The target is a DUF937 domain-containing protein, possibly a single domain of it.

Target sequence: MFEKLFMLVKNNAGTAVIDNPAIPVKYHEAVINEASSSIIEVLKNQLETGKVKDLIKFFQFSGIYNNSLVTSIINKFANKLNNFYGIEPASAMLAANSLITPVMEELVKESKDAKNTDFGLSNFISKLSGNRTDMSGLVNQMMVA

Starting minibinder sequence: MSLLARHFLRFAKNLSPDEIVEYGEFFKKRFRHSLGPDELRIVDRIRAVARRALRDDDDDDDQ

Backbone model:
Amino acid sequence: MFEKLFMLVKNNAGTAVIDNPAIPVKYHEAVINEASSSIIEVLKNQLETGKVKDLIKFFQFSGIYNNSLVTSIINKFANKLNNFYGIEPASAMLAANSLITPVMEELVKESKDAKNTDFGLSNFISKLSGNRTDMSGLVNQMMVA
Amino acid sequence: MSLLARHFLRFAKNLSPDEIVEYGEFFKKRFRHSLGPDELRIVDRIRAVARRALRDDDDDDDQ
């Protein structure tokens, strides 16, 4: 899970990070990893607060436009860029929006690809829940219903 | 301590023991050339604690 998500972020990081003059070159690797961890943290929080249905709906039906989940990830990542990397708030917000939005679009596409078991919705939620069998059964029931 | 190592410590607090073992392996593989020996030892120590927790859960009381 972690390597696949990191590579997904890295593949979308060209404009937002690599070519971004507001982000020093020495921080590029850490910033890319911070983005992937921010995605995981927000998704895990959705599961821990009982919002599994909202998470499933995001992956099944969500465009990224006006989605509160994507906005939460963007804000979390931007705050980390400012607090831990010293990047000005406006620059951090622009970078986060430019990176997280296309990453989440591609993650949704990958989750629907029958050949990609790493990002299949049932497997992804199970891994975020600590690979518990009960979560896999719950997700499958929700997918059928 | 480097930004990468500081990130590992912050993020690991949000992970289960099995996730810490998996993430630690990914983290070392991806970033080993960017980490000093002391930082690698910290990652390994945290992974060892996580592995112990997994064994204690499995071996704690015969069912």

All structures and binding effects described here are computed predictions, not measurements.

The first design edits binder Glu19 to Gln, in the second helix, where the glutamate forms a salt bridge with target Lys44. If this edit is made, binding is likely to be better. Gln19 hydrogen-bonds to target Lys44 and the backbone of Lys127 and Leu128, and rests against Phe2 and Gly130. An amide can donate hydrogen bonds as well as accept them, which probably suits this exposed backbone. This design becomes the parent sequence, the best so far and the basis for further edits.

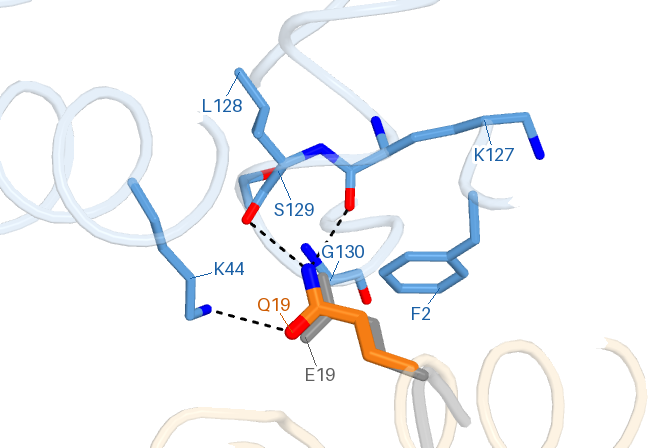
Glu19 to Gln near target Lys44, Lys127 and Leu128, with the old side chain gray, the new one orange and target residues blue. These views use one predicted model apiece and draw its polar contacts as dashes; the text goes by what most predictions agree on, which may be fewer bonds.

The next design combines Leu3 to Ala, Arg10 to Val, Phe11 to His and Phe31 to Tyr. On the target, Leu3 touches Tyr27 and Tyr85, Arg10 pairs with Glu34, Phe11 meets Phe2, Ser37, Ile40 and Glu41, and Phe31 meets Phe6, Glu29 and Asn33. Carrying these edits, the binder is predicted to attach far less firmly. No reliable pose emerges, perhaps because nonpolar contact and a salt bridge are sacrificed together.

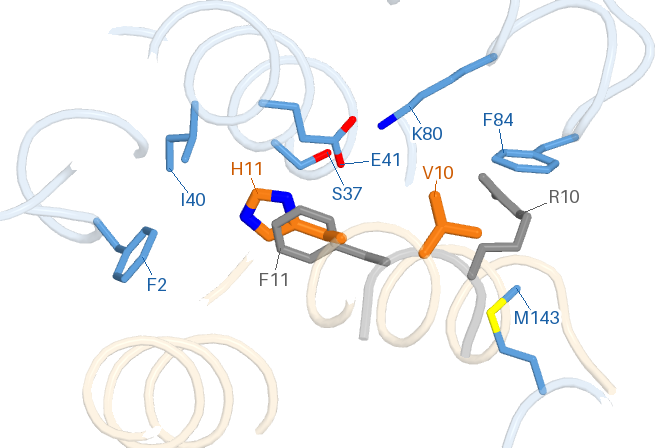
Phe11 to His and Arg10 to Val, with target Phe2, Ile40, Glu41 and Phe84.

Now come Leu4 to Ala, His7 to Gln, Gln19 back to Glu and Arg30 to Met. Leu4 touches target Ala30, His7 hydrogen-bonds to target Asn33 and Ser37, Gln19 holds the target backbone, and Arg30 lies against target Phe6. For this variant, we'd expect weaker binding than the parent sequence's. Gln7 and Met30 keep similar contacts, but Ala4 loses its partner, and Glu19 trades the backbone bonds for its old salt bridge. That trade plausibly contributes.

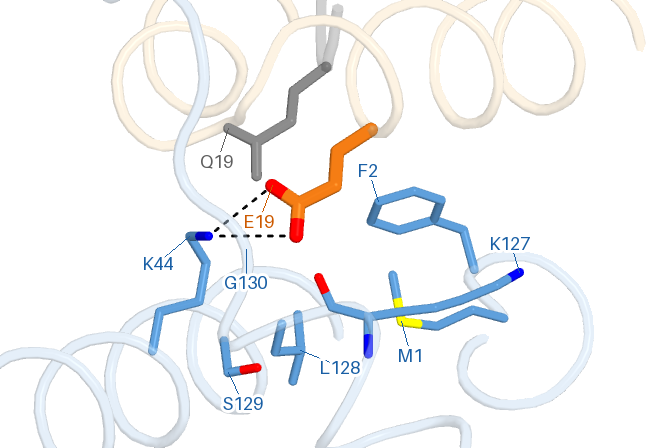
Gln19 to Glu, with target Phe2, Lys44, Lys127 and Leu128.

His7 to Gln is then made alone, in the first helix, where the histidine lies against target Glu34 and bonds to Asn33 and Ser37. With this edit, binding is likely to be far poorer. The binder has no dependable placement, suggesting that a flexible amide cannot replace the ring in these surroundings.

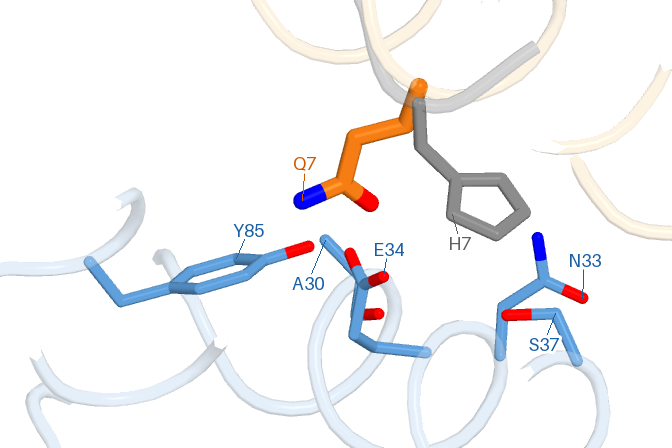
His7 to Gln, laid onto the earlier design's pose, beside target Asn33, Glu34 and Ser37.

Another design makes Arg10 to Pro, Glu22 to Gln and Phe31 to Tyr. The old residues touch target Glu34 and Phe84, Phe2, and the Phe6 patch, respectively. Carrying these edits, the binder is expected to hold far less firmly. Its position is uncertain. Proline cannot form the salt bridge and tends to disrupt helices, making it a reasonable suspect.

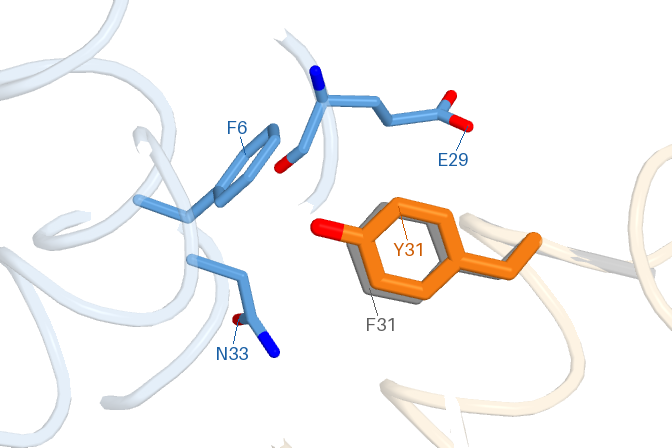
Phe31 to Tyr, laid onto the earlier design's pose, beside target Phe6, Glu29 and Asn33.

Leu4 to Ala, Phe11 to His, Lys13 to Ala and Asn14 to Thr all fall in the first helix. Leu4 meets target Ala30, Phe11 covers target Phe2 and Ile40, Asn14 bonds to target Glu41, and Lys13 has no lasting partner. For this variant, we'd expect much weaker binding than the parent sequence's. No convincing complex forms, possibly because the helix loses nonpolar surface.

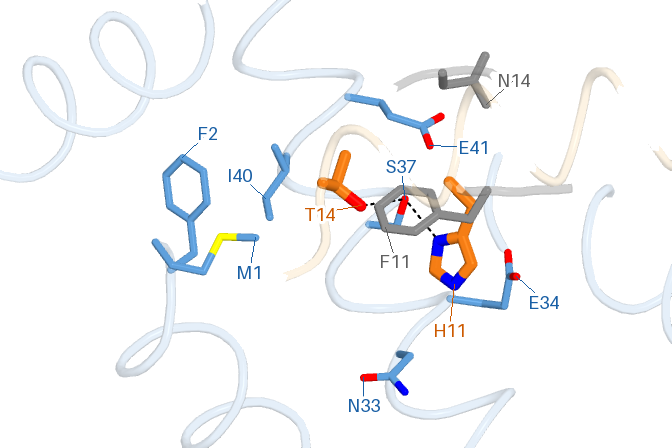
Phe11 to His and Asn14 to Thr, with target Phe2, Ser37, Ile40 and Glu41.

The following design combines Leu3 to Met, His7 to Gln, Asp58 to Ala and Gln63 to Asn. Leu3 meets target Tyr27 and Tyr85, His7 bonds to target Asn33 and Ser37, and the two tail residues make no regular contact. If these edits are made, binding is likely to be far poorer. The pose is unresolved, as with Gln7 alone, so that edit could be explanation enough.

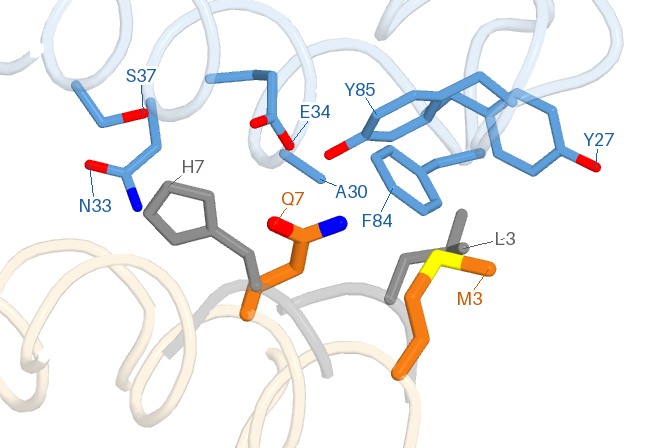
His7 to Gln and Leu3 to Met, laid onto the earlier design's pose, near target Tyr27, Asn33, Ser37 and Tyr85.

Phe11 to His is next made alone, replacing the ring that spans target Phe2, Ser37, Ile40 and Glu41. Carrying this edit, the binder is predicted to attach far less firmly. It finds no settled orientation. With this parent sequence, the smaller, more polar ring apparently cannot replace phenylalanine's packing.

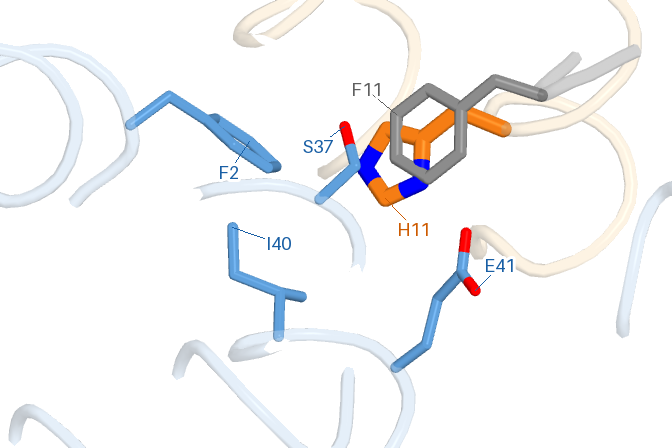
Phe11 to His, with target Phe2, Ser37, Ile40 and Glu41.

Leu3 to Lys, Ser16 to Glu and Phe26 to Val follow. Leu3 sits against target Tyr27 and Tyr85, Ser16 grazes target Gly130, and Phe26 covers target Phe2, Glu3 and Phe6. For this variant, we'd expect much weaker binding than the parent sequence's. No trustworthy pose results. Both a charge beside the tyrosines and the loss of an aromatic ring could be costly.

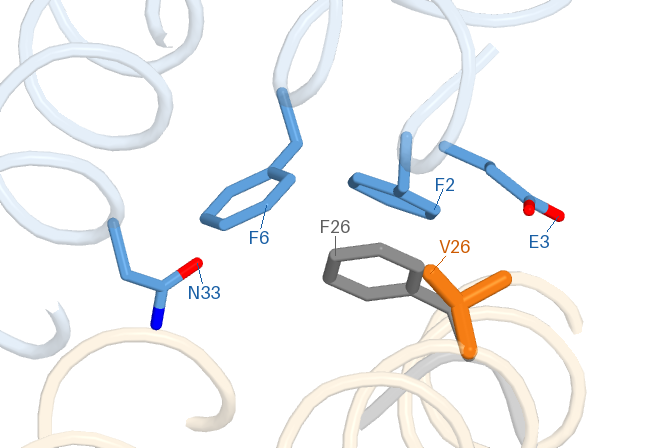
Phe26 to Val, laid onto the earlier design's pose, beside target Phe2, Glu3 and Phe6.

The next design joins His7 to Gln, Phe11 to His and Phe27 to Tyr. His7 and Phe11 flank target Ser37, while Phe27 only brushes target Asn33. If these edits are made, binding is likely to be better. Gln7 hydrogen-bonds to target Asn33, Glu34, Tyr85 and the Ala30 backbone. His11 bonds to target Glu41 and still meets Ser37 and Ile40, while Tyr27 remains marginal.

Gln7 and His11 each fared badly alone, so their value depends on context. Sitting a helical turn apart, they may settle into a polar network together, although Tyr27's share is unknown. All three edits enter the parent sequence.

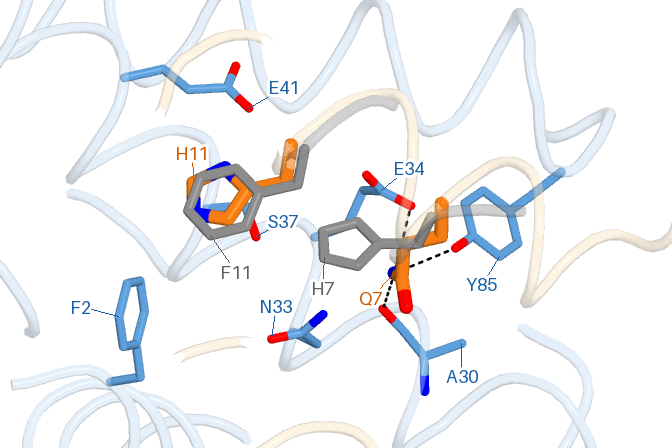
His7 to Gln and Phe11 to His, with target Asn33, Glu34, Glu41 and Tyr85.

Gln19 to Val then replaces the amide bonded to target Lys44 and the Lys127 and Leu128 backbone. Carrying this edit, the binder is expected to hold far less firmly. Val19 touches only target Phe2, and new contacts elsewhere, including binder Glu22 with target Lys127, do not compensate. As with glutamate, the missing backbone bonds are the likely cost.

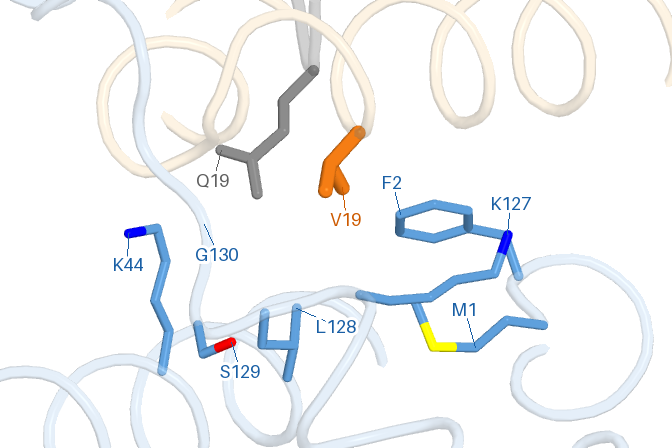
Gln19 to Val, with target Phe2, Lys44, Lys127 and Leu128.

Another design makes Leu4 to Ile, Leu15 to Glu, Tyr23 to Phe and Arg30 to Lys. Leu4 skims target Ala30, Leu15 and Tyr23 meet target Phe2, Tyr23 also bonds to target Asn33, and Arg30 pairs with target Glu29. For this variant, we'd expect much weaker binding than the parent sequence's. Its placement is unclear. The new charge near target Phe2 or the missing tyrosine hydroxyl may be responsible.

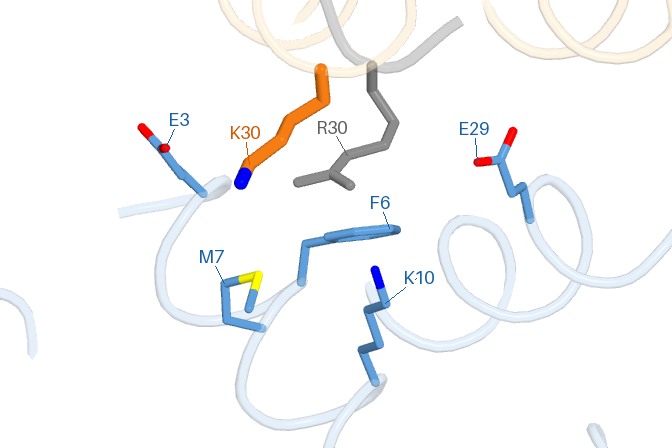
Arg30 to Lys, with target Glu3, Phe6, Lys10 and Glu29.

Lys29 to Arg alters a second-helix residue with no persistent target contact. If this edit is made, binding is likely to be comparable. Arg29 gains a salt bridge with target Glu3, but such pairs at an exposed edge often add little. The parent sequence keeps lysine.

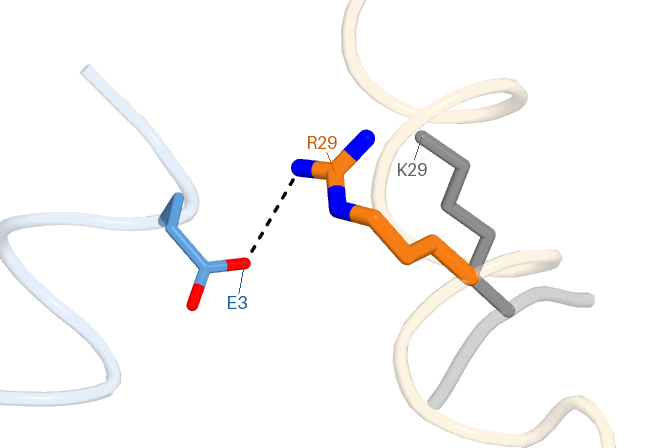
Lys29 to Arg, with target Glu3.

Next are Leu3 to Met, Asn14 to Thr, Asp57 to Ala and Asp60 to Arg. Leu3 touches target Tyr27 and Tyr85, Asn14 bonds to target Glu41, and neither third-helix aspartate engages the target. Carrying these edits, the binder is predicted to attach more firmly. Met3 keeps both tyrosines, Thr14 touches target Glu41 without the hydrogen bond, and Ala57 and Arg60 stay uninvolved. The contacts do not explain the gain, though a less acidic tail might help. All four edits join the parent sequence.

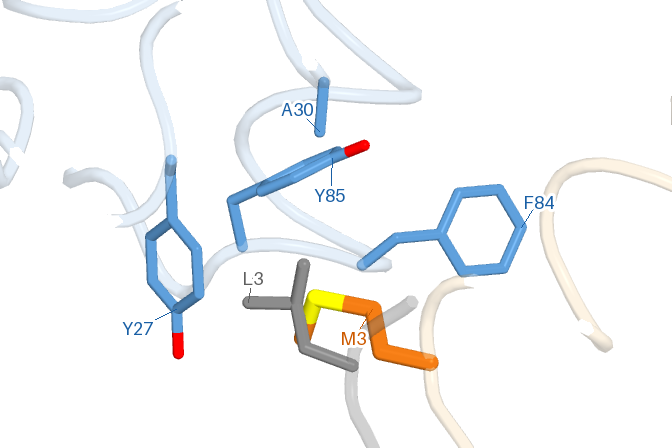
Leu3 to Met, with target Tyr27, Ala30, Phe84 and Tyr85.

Asp18 to Gln, Arg30 to Leu and Phe31 to Trp change the second helix. Asp18 bonds to the target Asn131 backbone, Arg30 pairs with target Glu3 and Glu29, and Phe31 meets target Glu29, Ala30 and Asn33. For this variant, we'd expect much weaker binding than the parent sequence's. Trp31 gains a bond to target Asn33, but the backbone bond and salt bridges disappear. Binder Gln7 also loses much of its network, suggesting a shifted fit.

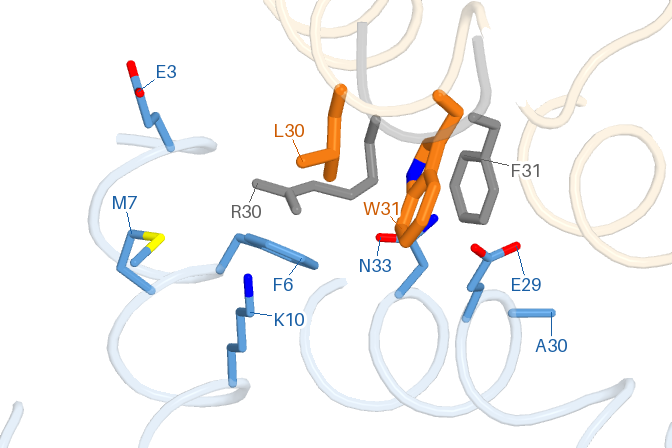
Phe31 to Trp and Arg30 to Leu, with target Glu3, Phe6, Glu29 and Asn33.

A further design combines Met1 to Lys, Lys13 to Phe, Glu22 to Gln and Phe31 to Leu. Binder Met1 and Lys13 lack steady partners, Glu22 bonds to the target Met1 backbone, and Phe31 rests against target Glu29, Ala30 and Asn33. If these edits are made, binding is likely to be far poorer. No clear pose appears, perhaps because two established contacts change at once.

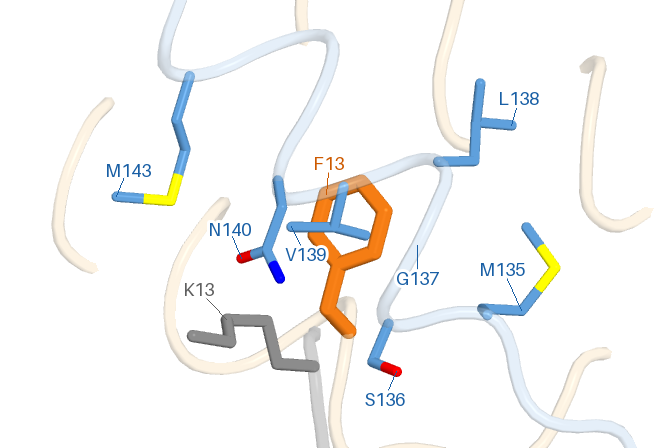
Lys13 to Phe, laid onto the earlier design's pose, near target Val139, Asn140 and Met143.

Then come Met1 to Tyr, Gln7 to Thr, Gln19 to Phe and Ile20 to Tyr. Binder Met1 and Ile20 make no sustained contact, while the glutamines hold the hydrogen-bond networks around target Asn33 and Lys127. Carrying these edits, the binder is expected to hold far less firmly. Its pose is undetermined, plausibly because threonine is too short and phenylalanine too nonpolar to maintain those networks.

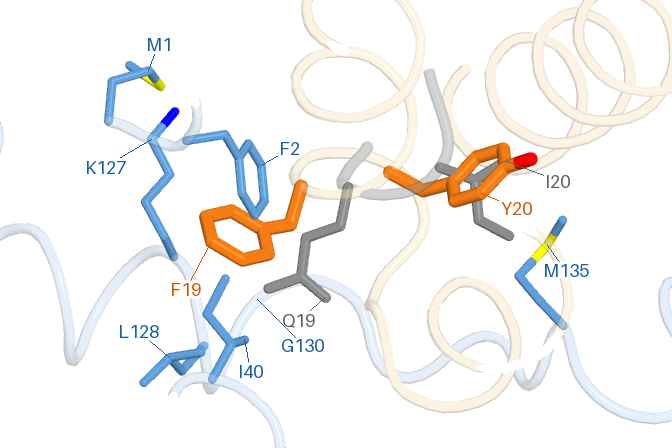
Gln19 to Phe and Ile20 to Tyr, with target Phe2, Ile40, Lys127 and Leu128.

The best design overall carries Met3, Gln7, His11, Thr14, Gln19, Tyr27, Ala57 and Arg60. It has a confidently modelled interface and is predicted to bind far better than the starting design.

Final sequence: MSMLARQFLRHAKTLSPDQIVEYGEFYKKRFRHSLGPDELRIVDRIRAVARRALRDADDRDDQ

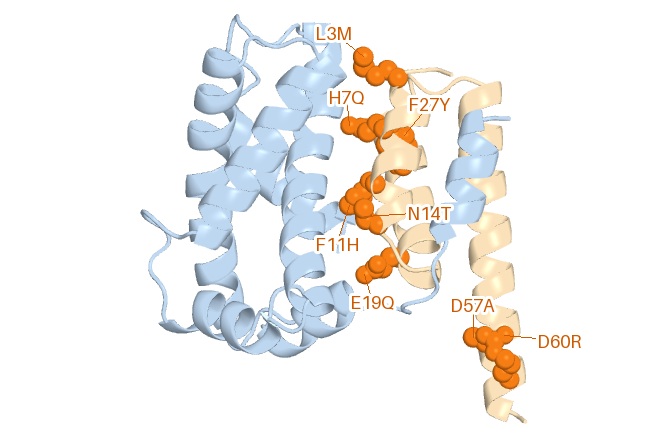
The final complex, with the target pale blue, the binder pale orange and side chains that differ from the start as orange spheres.

For this target, the predictions most clearly favor glutamine at binder position 19, bonding to target Lys44 and the nearby Lys127 and Leu128 backbone. They also favor Gln7 and His11 together, alongside Tyr27, facing the target helix from Ala30 to Glu41.

With less certainty, since these positions changed only in groups, they favor a nonpolar residue at binder position 3 against target Tyr27 and Tyr85, and Leu15, Tyr23 and Phe26 around target Phe2. The same holds for Phe31 against target Asn33, Arg10 and Arg30 facing the target's glutamates, and Asp18 and Glu22 reaching its backbone.

The predictions disfavor glutamate or valine at position 19, introducing Gln7 or His11 alone, and combinations that shrink or add charge to the nonpolar contacts. An extra peripheral salt bridge offers no clear predicted gain.